The target is the PH domain of mouse Rho guanine nucleotide exchange factor 6: DIKTLGNVIFMSQVVMQHGACEEKEERYFLLFSSVLIMLSASPRMSGFMYQGKIPIAGMVVNRLDEIEGSDCMFEITGSTVERIVVHCNNNQDFQEWMEQLNRLTK

The starting antibody Fv, with VH and VL each numbered sequentially: VH: QVQLVQSGAEVKKPGASVKVSCKASGYTDTDALIHWVRQAPGQGLEWMGRIYVKNGETKYAPRLQDRVTMTRDTSTSTVYMELSSLRSEDTAVYYCARRDLSKSLYWGQGTTVTVSS VL: DVVMTQSPLSLPVTLGQPASISCKSSQSVVDFFGTNRLNWFQQRPGQSPRRLIYEASNLDSGVPDRFSGSGSGTDFTLKISRVEAEDVGVYYCMQSYVSPYTFGQGTRLEIK

Backbone model:
């Protein structure tokens, strides 16, 4: 239950890709102090569907190549999660994700 | 409604290259993946790769990665697939398929490429 | 590569009767989040493929509800509750979990 996780530190829409084939999917990331929750919009009903969670403990976050323009991308890896590449909608969201995730994982 | 229109049939000799286009109409959104799938005569389907339209990022099937190139032109809503060093076994119908991030999937009509001497 | 094996490869069916197609993968196609990355496609004679089912059991938009998908892990099934004449064609499963995406051999459905 989301209510037991405390306050949401940051949330935004992202485009996520995972697995070896790197399918890209819309997600809403909700960051809590101990866990990152992933939701998606329901295509058939108003509201969101739970898509999974990633514990902050053991999470590794790295910026990806930004030399090629305005791509606002980072990756999440670690012993408990398959590699996930995250595309932020804009630089403001990207900087906030980097700030908060670096703070929580270091 | 999104429609995908592919370029016309091609006849090529072994060793040549072919470049197939896939143009989206009714479109403006670059948050989409364009997949390419081919089908040899009387055979099943083979995934060739995909391109993310927004930034041009590609992923190719390992068997084809040395010969295939996918590019996009966002100003014309067109994606291209180029296959080089053609062989007779590349004879196939080539399909593009667009997947929106909302998970809708649309297919082009197919482009027949014939490789013969 | 993940090998996708369909059975049967040829499926003659009487109009109005049910049909069932099996698809087995050589390894699990369940992603880290528990989603089965398994798709079903229909290809009618002379046409482009059309997706029927994504994520093993989700019916694609515009697909009649006589189609359904089930299964998990390595074993999946496509069912048609009542076959109609328009269902003639070849049906493919496809895994979209790991590169390269791979299709089954196809199942040719015919009205007998």
């Amino acid at each position: 239950d989301i209510k037991t996780l405390g306050n949401v530190i940051f949330m935004s829409q992202v485009v996520m890709q995972h697995g070896a084939c790197e399918e890209k999917e819309e997600r809403y990331f909700l960051l809590f102090s101990s866990v990152l929750i992933m939701l998606s919009a329901s295509p058939r009903m108003s509201g969101f569907m739970y898509q999974g969670k990633i514990p902050i403990a053991g999470m590794v976050v790295n910026r990806l190549d930004e030399i090629e323009g305005s791509d606002c991308m980072f990756e999440i890896t670690g012993s408990t999660v398959e590699r996930i590449v995250v595309h932020c909608n804009n630089n403001q969201d990207f900087q906030e994700w980097m700030e908060q995730l670096n703070r929580l994982t270091k | 409604q999104v429609q995908l229109v592919q370029s016309g049939a091609e006849v090529k000799k072994p060793g040549a290259s072919v470049k197939v286009s896939c143009k989206a109409s009714g479109y403006t959104d670059t948050d989409a993946l364009i997949h390419w799938v081919r089908q040899a005569p009387g055979q099943g389907l083979e995934w060739m790769g995909r391109i993310y339209v927004k930034n041009g990022e590609t992923k190719y099937a390992p068997r084809l990665q040395d010969r295939v190139t996918m590019t996009r032109d966002t100003s014309t809503s067109t994606v291209y697939m180029e296959l080089s060093s053609l062989r007779s076994e590349d004879t196939a119908v080539y399909y593009c398929a667009r997947r929106d991030l909302s998970k809708s999937l649309y297919w082009g009509q197919g482009t027949t490429v014939t490789v013969s001497s | 590569d993940v090998v996708m094996t369909q059975s049967p490869l040829s499926l003659p069916v009487t109009l109005g009767q049910p049909a069932s197609i099996s698809c087995k993968s050589s390894q699990s196609v369940v992603d880290f989040f528990g989603t089965n990355r398994l798709n079903w496609f229909q290809q009618r004679p002379g046409q482009s493929p059309r997706r029927l089912i994504y994520e093993a059991s989700n019916l694609d938009s515009g697909v009649p509800d006589r189609f359904s998908g089930s299964g998990s892990g390595t074993d999946f099934t496509l069912k048609i509750s009542r076959v109609e004449a328009e269902d003639v064609g070849v049906y493919y499963c496809m895994q979209s979990y790991v590169s390269p995406y791979t299709f089954g051999q196809g199942t040719r459905l015919e009205i007998k």

All structures and binding changes here are computed predictions, not laboratory measurements.

VL S96 grazes target C21 and E23. Is the VL S96->R mutant predicted to retain, exceed or fall short of the binding of the starting design, the first incumbent?

Result: It falls short. With no reliable pose, the cause is unclear.

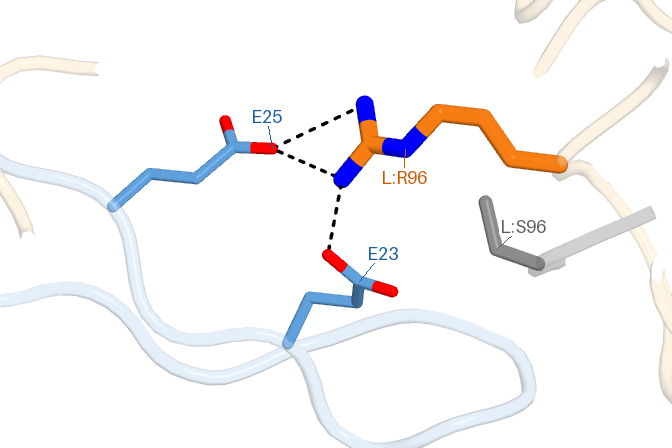
VL S96->R near target E23 and E25, with the old side chain gray, the new one orange and target residues blue. Each close-up shows one of several predicted models, with close polar atoms joined by dashes; some don't hold up in repeat predictions, and the text doesn't count them.

VL F32 rests against target T80 and V81. Is VL F32->I expected to raise affinity?

Result: No, predicted affinity drops sharply. The pose is uncertain, but beta-branched isoleucine may fit this loop poorly.

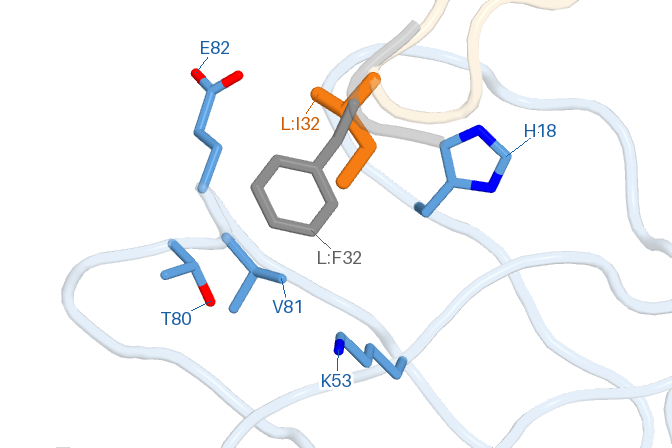
VL F32->I near target T80, V81 and E82.

VH Y52 packs against target K24, and VL F32 against target T80 and V81. Would you keep or drop a mutant combining VH Y52->L and VL F32->S?

Result: Drop it; modelled binding suffers. No dependable pose emerges. Losing aromatic surface may matter, but neither substitution can be singled out.

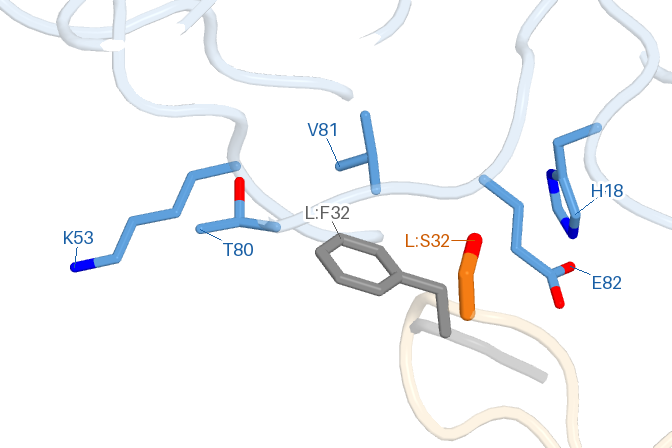
VL F32->S near target T80, V81 and E82.

VL T35 brushes target Q51, and VL Y101 lies against target E23. True or false: VL T35->D with VL Y101->F would outperform the incumbent?

Result: False, it is predicted to underperform badly, and its placement is unresolved. The added charge, the missing hydroxyl or both could be responsible.

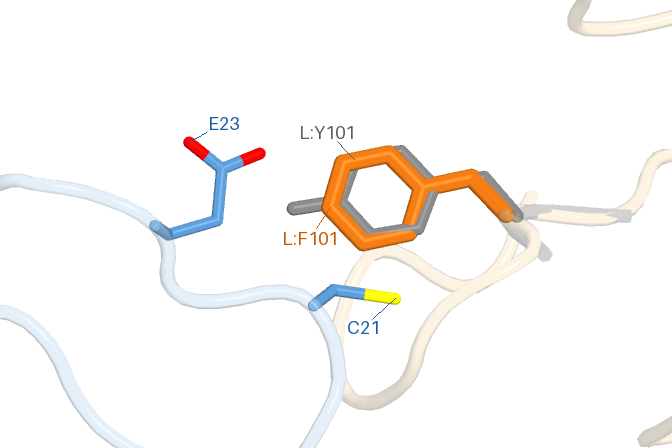
VL Y101->F laid onto the incumbent's pose, near target C21 and E23.

VH K103 sits near the like-charged target R27, while VL N58 makes no consistent contact. Does VH K103->N with VL N58->I retain, exceed or fall short of the incumbent's predicted binding?

Result: It exceeds it and becomes the incumbent. VH N103 has no stable contact, and VL I58 grazes target M49. VH L101 gains packing and a backbone hydrogen bond with target E26, and VL F32 reaches target E82. Relieved repulsion is plausible, although neither substitution is tested alone.

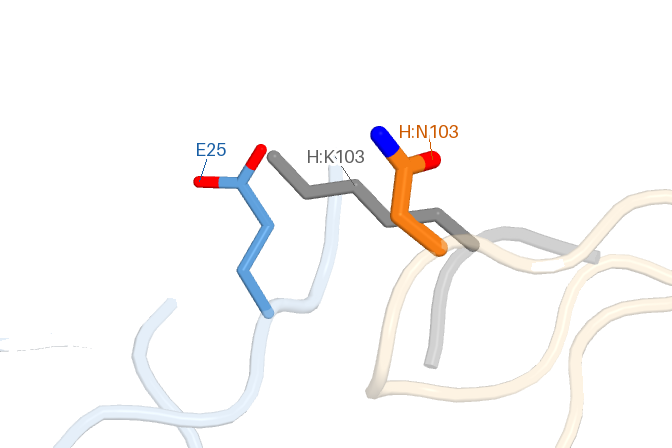
VH K103->N near target E25.

VL R37 forms a salt bridge with target E25 but lies near target R27. Is VL R37->G a predicted gain-of-affinity substitution?

Result: No, computed affinity falls steeply, leaving no trustworthy pose. The salt bridge probably outweighs the nearby repulsion, and glycine may also loosen the loop.

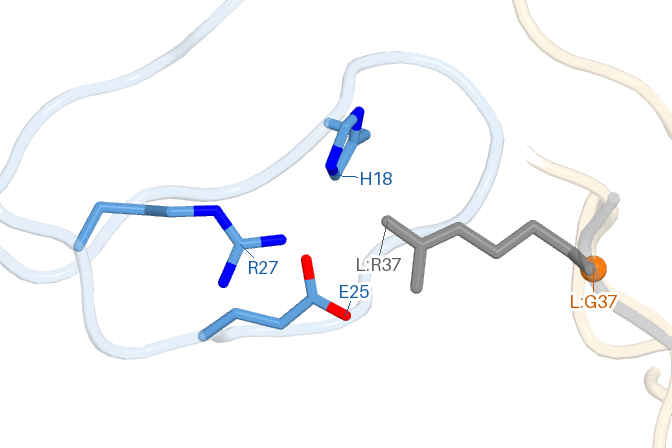
VL R37->G laid onto the incumbent's pose, near target H18, E25 and R27.

VL F32 now contacts target T80 and E82. Would you keep VL F32->L or drop it?

Result: Either way; predicted binding hardly shifts, and the incumbent stays. Leucine leans on target H18 instead, suggesting that a suitably shaped hydrophobe can replace the ring.

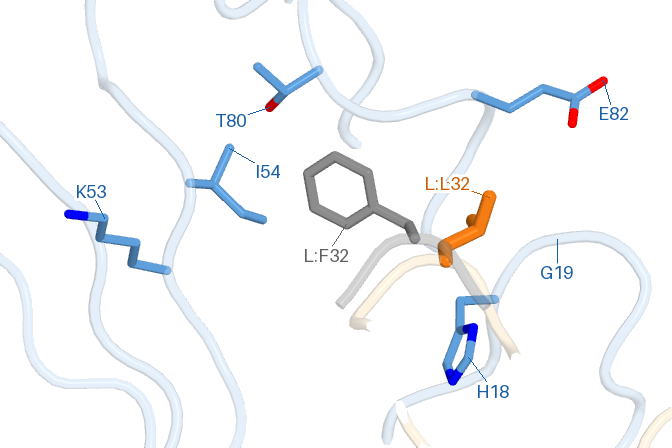
VL F32->L near target H18, T80 and E82.

VL T35 only skims target Q51. True or false: VL T35->Y would bind better than the incumbent?

Result: False, it is predicted to do far worse. Tyrosine may be too bulky here, though there is no reliable pose to confirm this.

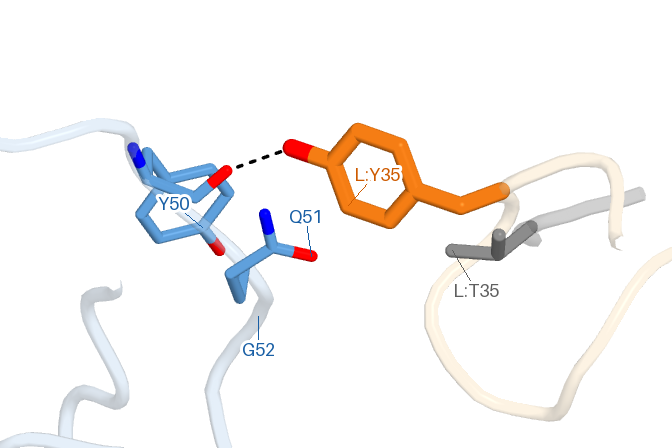
VL T35->Y near target Y50, Q51 and G52.

In the current incumbent, VL S96 lightly touches target C21. Does VL S96->R retain, exceed or fall short of its modelled binding?

Result: It exceeds it and is carried forward. Arginine forms salt bridges with target E23 and E25. VL I58 gains packing on target P43, while VH L101 loses its packing on target E26. Because the same substitution hurts the starting design, reaching this acidic pair apparently depends on VH N103, VL I58 or both.

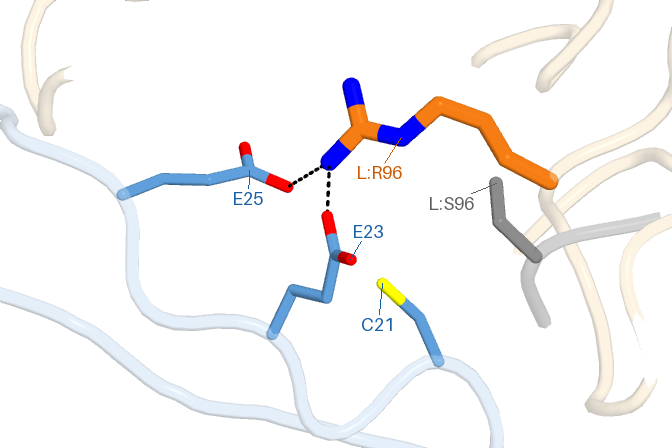
VL S96->R near target C21, E23 and E25.

VL R96 bridges target E23 and E25, while VL Y101 packs against and hydrogen-bonds to that same E23. Is VL R96->N with VL Y101->D expected to increase affinity?

Result: No, predicted affinity declines. VL N96 offers only a hydrogen bond to target E23, and VL D101 puts negative charge beside it. VL I58 also loses its packing on target P43 and M49. Poorer charge matching likely explains the combined effect.

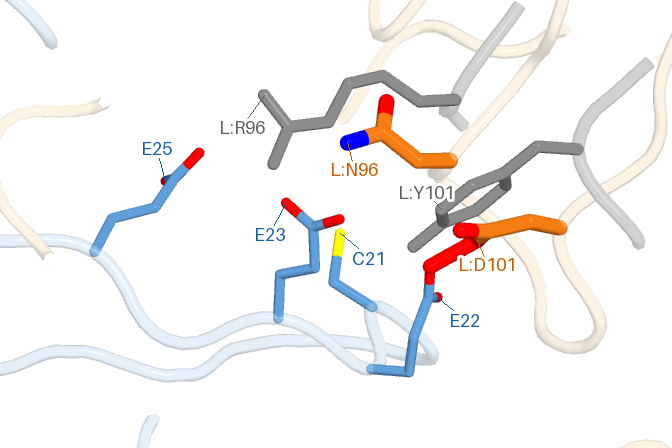
VL R96->N and VL Y101->D near target C21, E22, E23 and E25.

VH L101 packs against target V15 and K24 and shares a backbone hydrogen bond with target E26. Would you keep or drop VH L101->K?

Result: Drop it; predicted binding suffers greatly. The new contacts are uncertain, but lysine plausibly disrupts nonpolar packing and repels target K24.

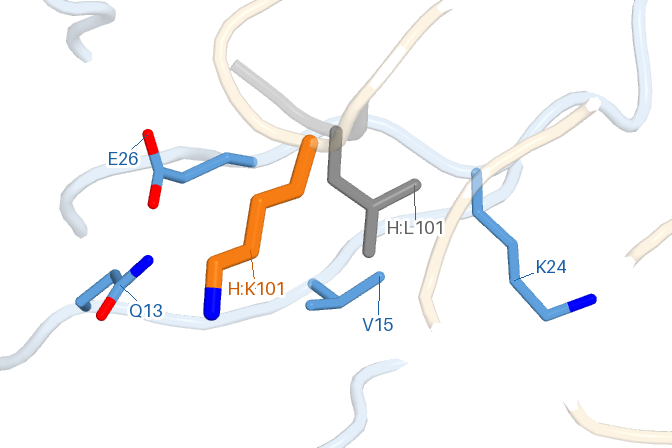
VH L101->K laid onto the incumbent's pose, near target V15, K24 and E26.

VL Y97 makes only glancing contact with target A20. True or false: VL Y97->L would outperform the incumbent?

Result: False, the prediction is roughly a tie, so the incumbent stands. Leucine touches target A20 just as lightly, suggesting that the ring contributes little here.

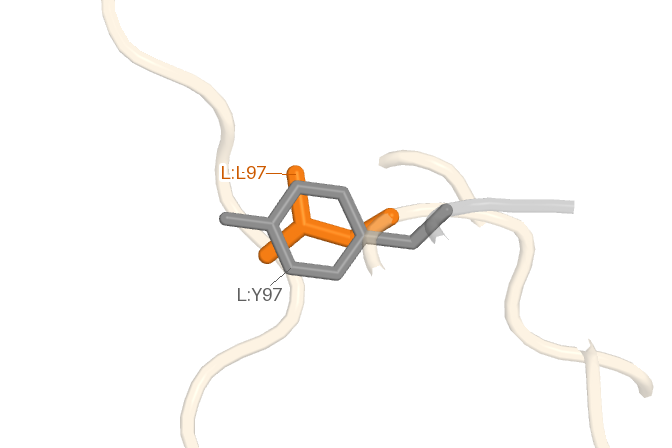
VL Y97->L, with no target residue close enough to draw.

VL F33 nestles among target H18, M38, I54, V81 and I84. Does VL F33->Y retain, exceed or fall short of the incumbent's computed binding?

Result: It falls far short. Tyrosine keeps the other contacts but loses target H18. In this background, the largely nonpolar patch may accommodate a hydroxyl poorly.

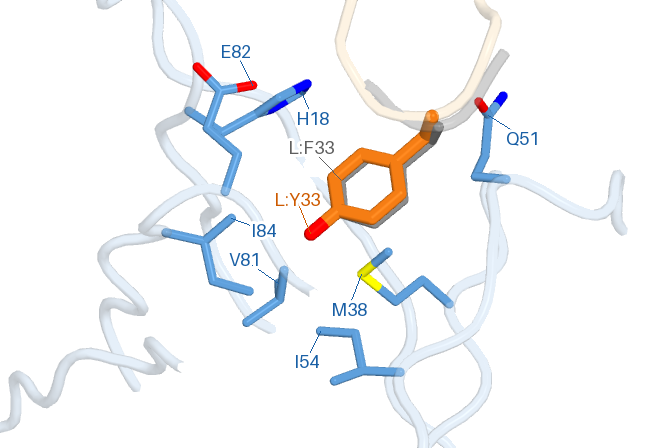
VL F33->Y among target H18, M38, I54, V81 and I84.

VH L33 scarcely reaches target K24. Is VH L33->Y a predicted gain-of-affinity substitution?

Result: Yes, modelled affinity improves greatly, making this mutant the incumbent. Tyrosine packs against target E23 and K24 and hydrogen-bonds to the latter's backbone. VH R50 gains packing and a salt bridge with target E23, while VL R37 loses a hydrogen bond to target H18. The longer, polar-tipped side chain probably anchors a loop that leucine could only brush.

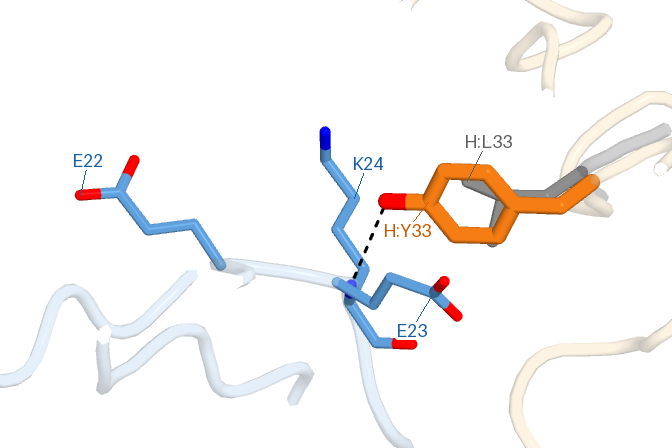
VH L33->Y near target E22, E23 and K24.

VL F33 contacts target M16, H18, M38, I54, V81 and I84, and VL R96 pairs with target E23 and E25. Would you keep or drop VL F33->L with VL R96->S?

Result: Either way; predicted binding is about level, and the incumbent remains. Leucine loses target V81 and I84, and serine makes no lasting contact. VH K59 gains a hydrogen bond to the backbone of target A20, and VL F32 trades target T80 for H18 and I84. These adjustments may offset the losses.

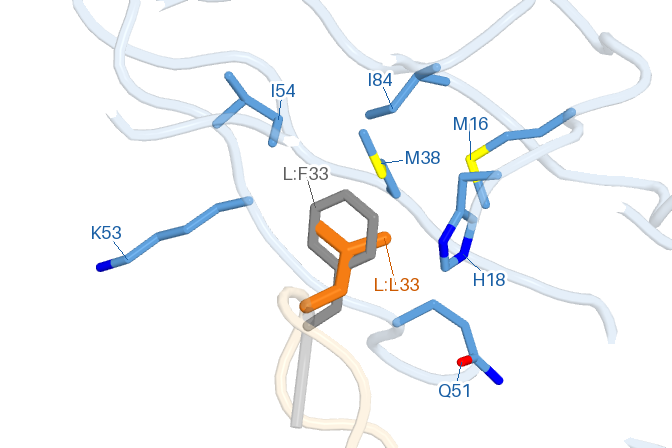
VL F33->L among target M16, H18, M38, I54 and I84.

VL F33 still occupies that patch around target M38 and I84. True or false: with VH Y33 present, VL F33->Y would outperform the incumbent?

Result: False, the two are predicted to roughly tie, and phenylalanine stays. Tyrosine now retains target H18, trades target V81 for E82 and hydrogen-bonds to the latter's backbone. VL T35 also gains a hydrogen bond to target Q51. A partner for the hydroxyl may explain why it is now tolerated.

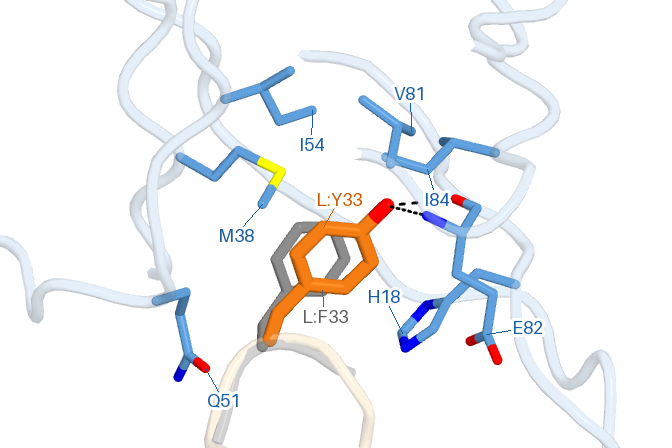
VL F33->Y among target H18, M38, I54, E82 and I84.

The best design carries VH L33->Y, VH K103->N, VL N58->I and VL S96->R, and is predicted to bind far better than the start: VH: QVQLVQSGAEVKKPGASVKVSCKASGYTDTDAYIHWVRQAPGQGLEWMGRIYVKNGETKYAPRLQDRVTMTRDTSTSTVYMELSSLRSEDTAVYYCARRDLSNSLYWGQGTTVTVSS VL: DVVMTQSPLSLPVTLGQPASISCKSSQSVVDFFGTNRLNWFQQRPGQSPRRLIYEASILDSGVPDRFSGSGSGTDFTLKISRVEAEDVGVYYCMQRYVSPYTFGQGTRLEIK

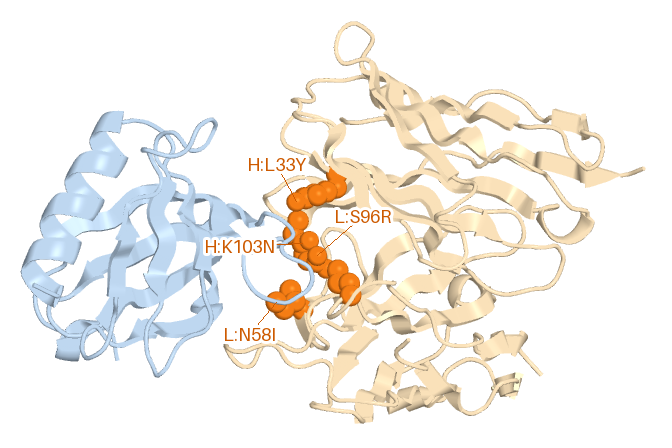
The whole final complex, with the target pale blue, the binder pale orange and side chains that differ from the start as orange spheres.

What does this target want from a binder? The predictions favor tyrosine at VH 33 against target E23 and K24, the clearest single gain. Around it, they favor positive charges and hydrogen-bond donors facing target E23 and E25: VH R50, VH R99, VL R37 and VL Y101. Arginine at VL 96 helps only in some backgrounds.

They also favor nonpolar packing, with leucine at VH 101 beside target V15, phenylalanine at VL 33 against target M38, I54 and I84, and phenylalanine or leucine at VL 32. Neutral VH N103 and hydrophobic VL I58 are favored as a pair.

The predictions argue against lysine at VH 101, glycine at VL 37, isoleucine at VL 32 and tyrosine at VL 35. Less certainly, they disfavor an acid beside target E23 and a hydroxyl at VL 33 that has no hydrogen-bond partner.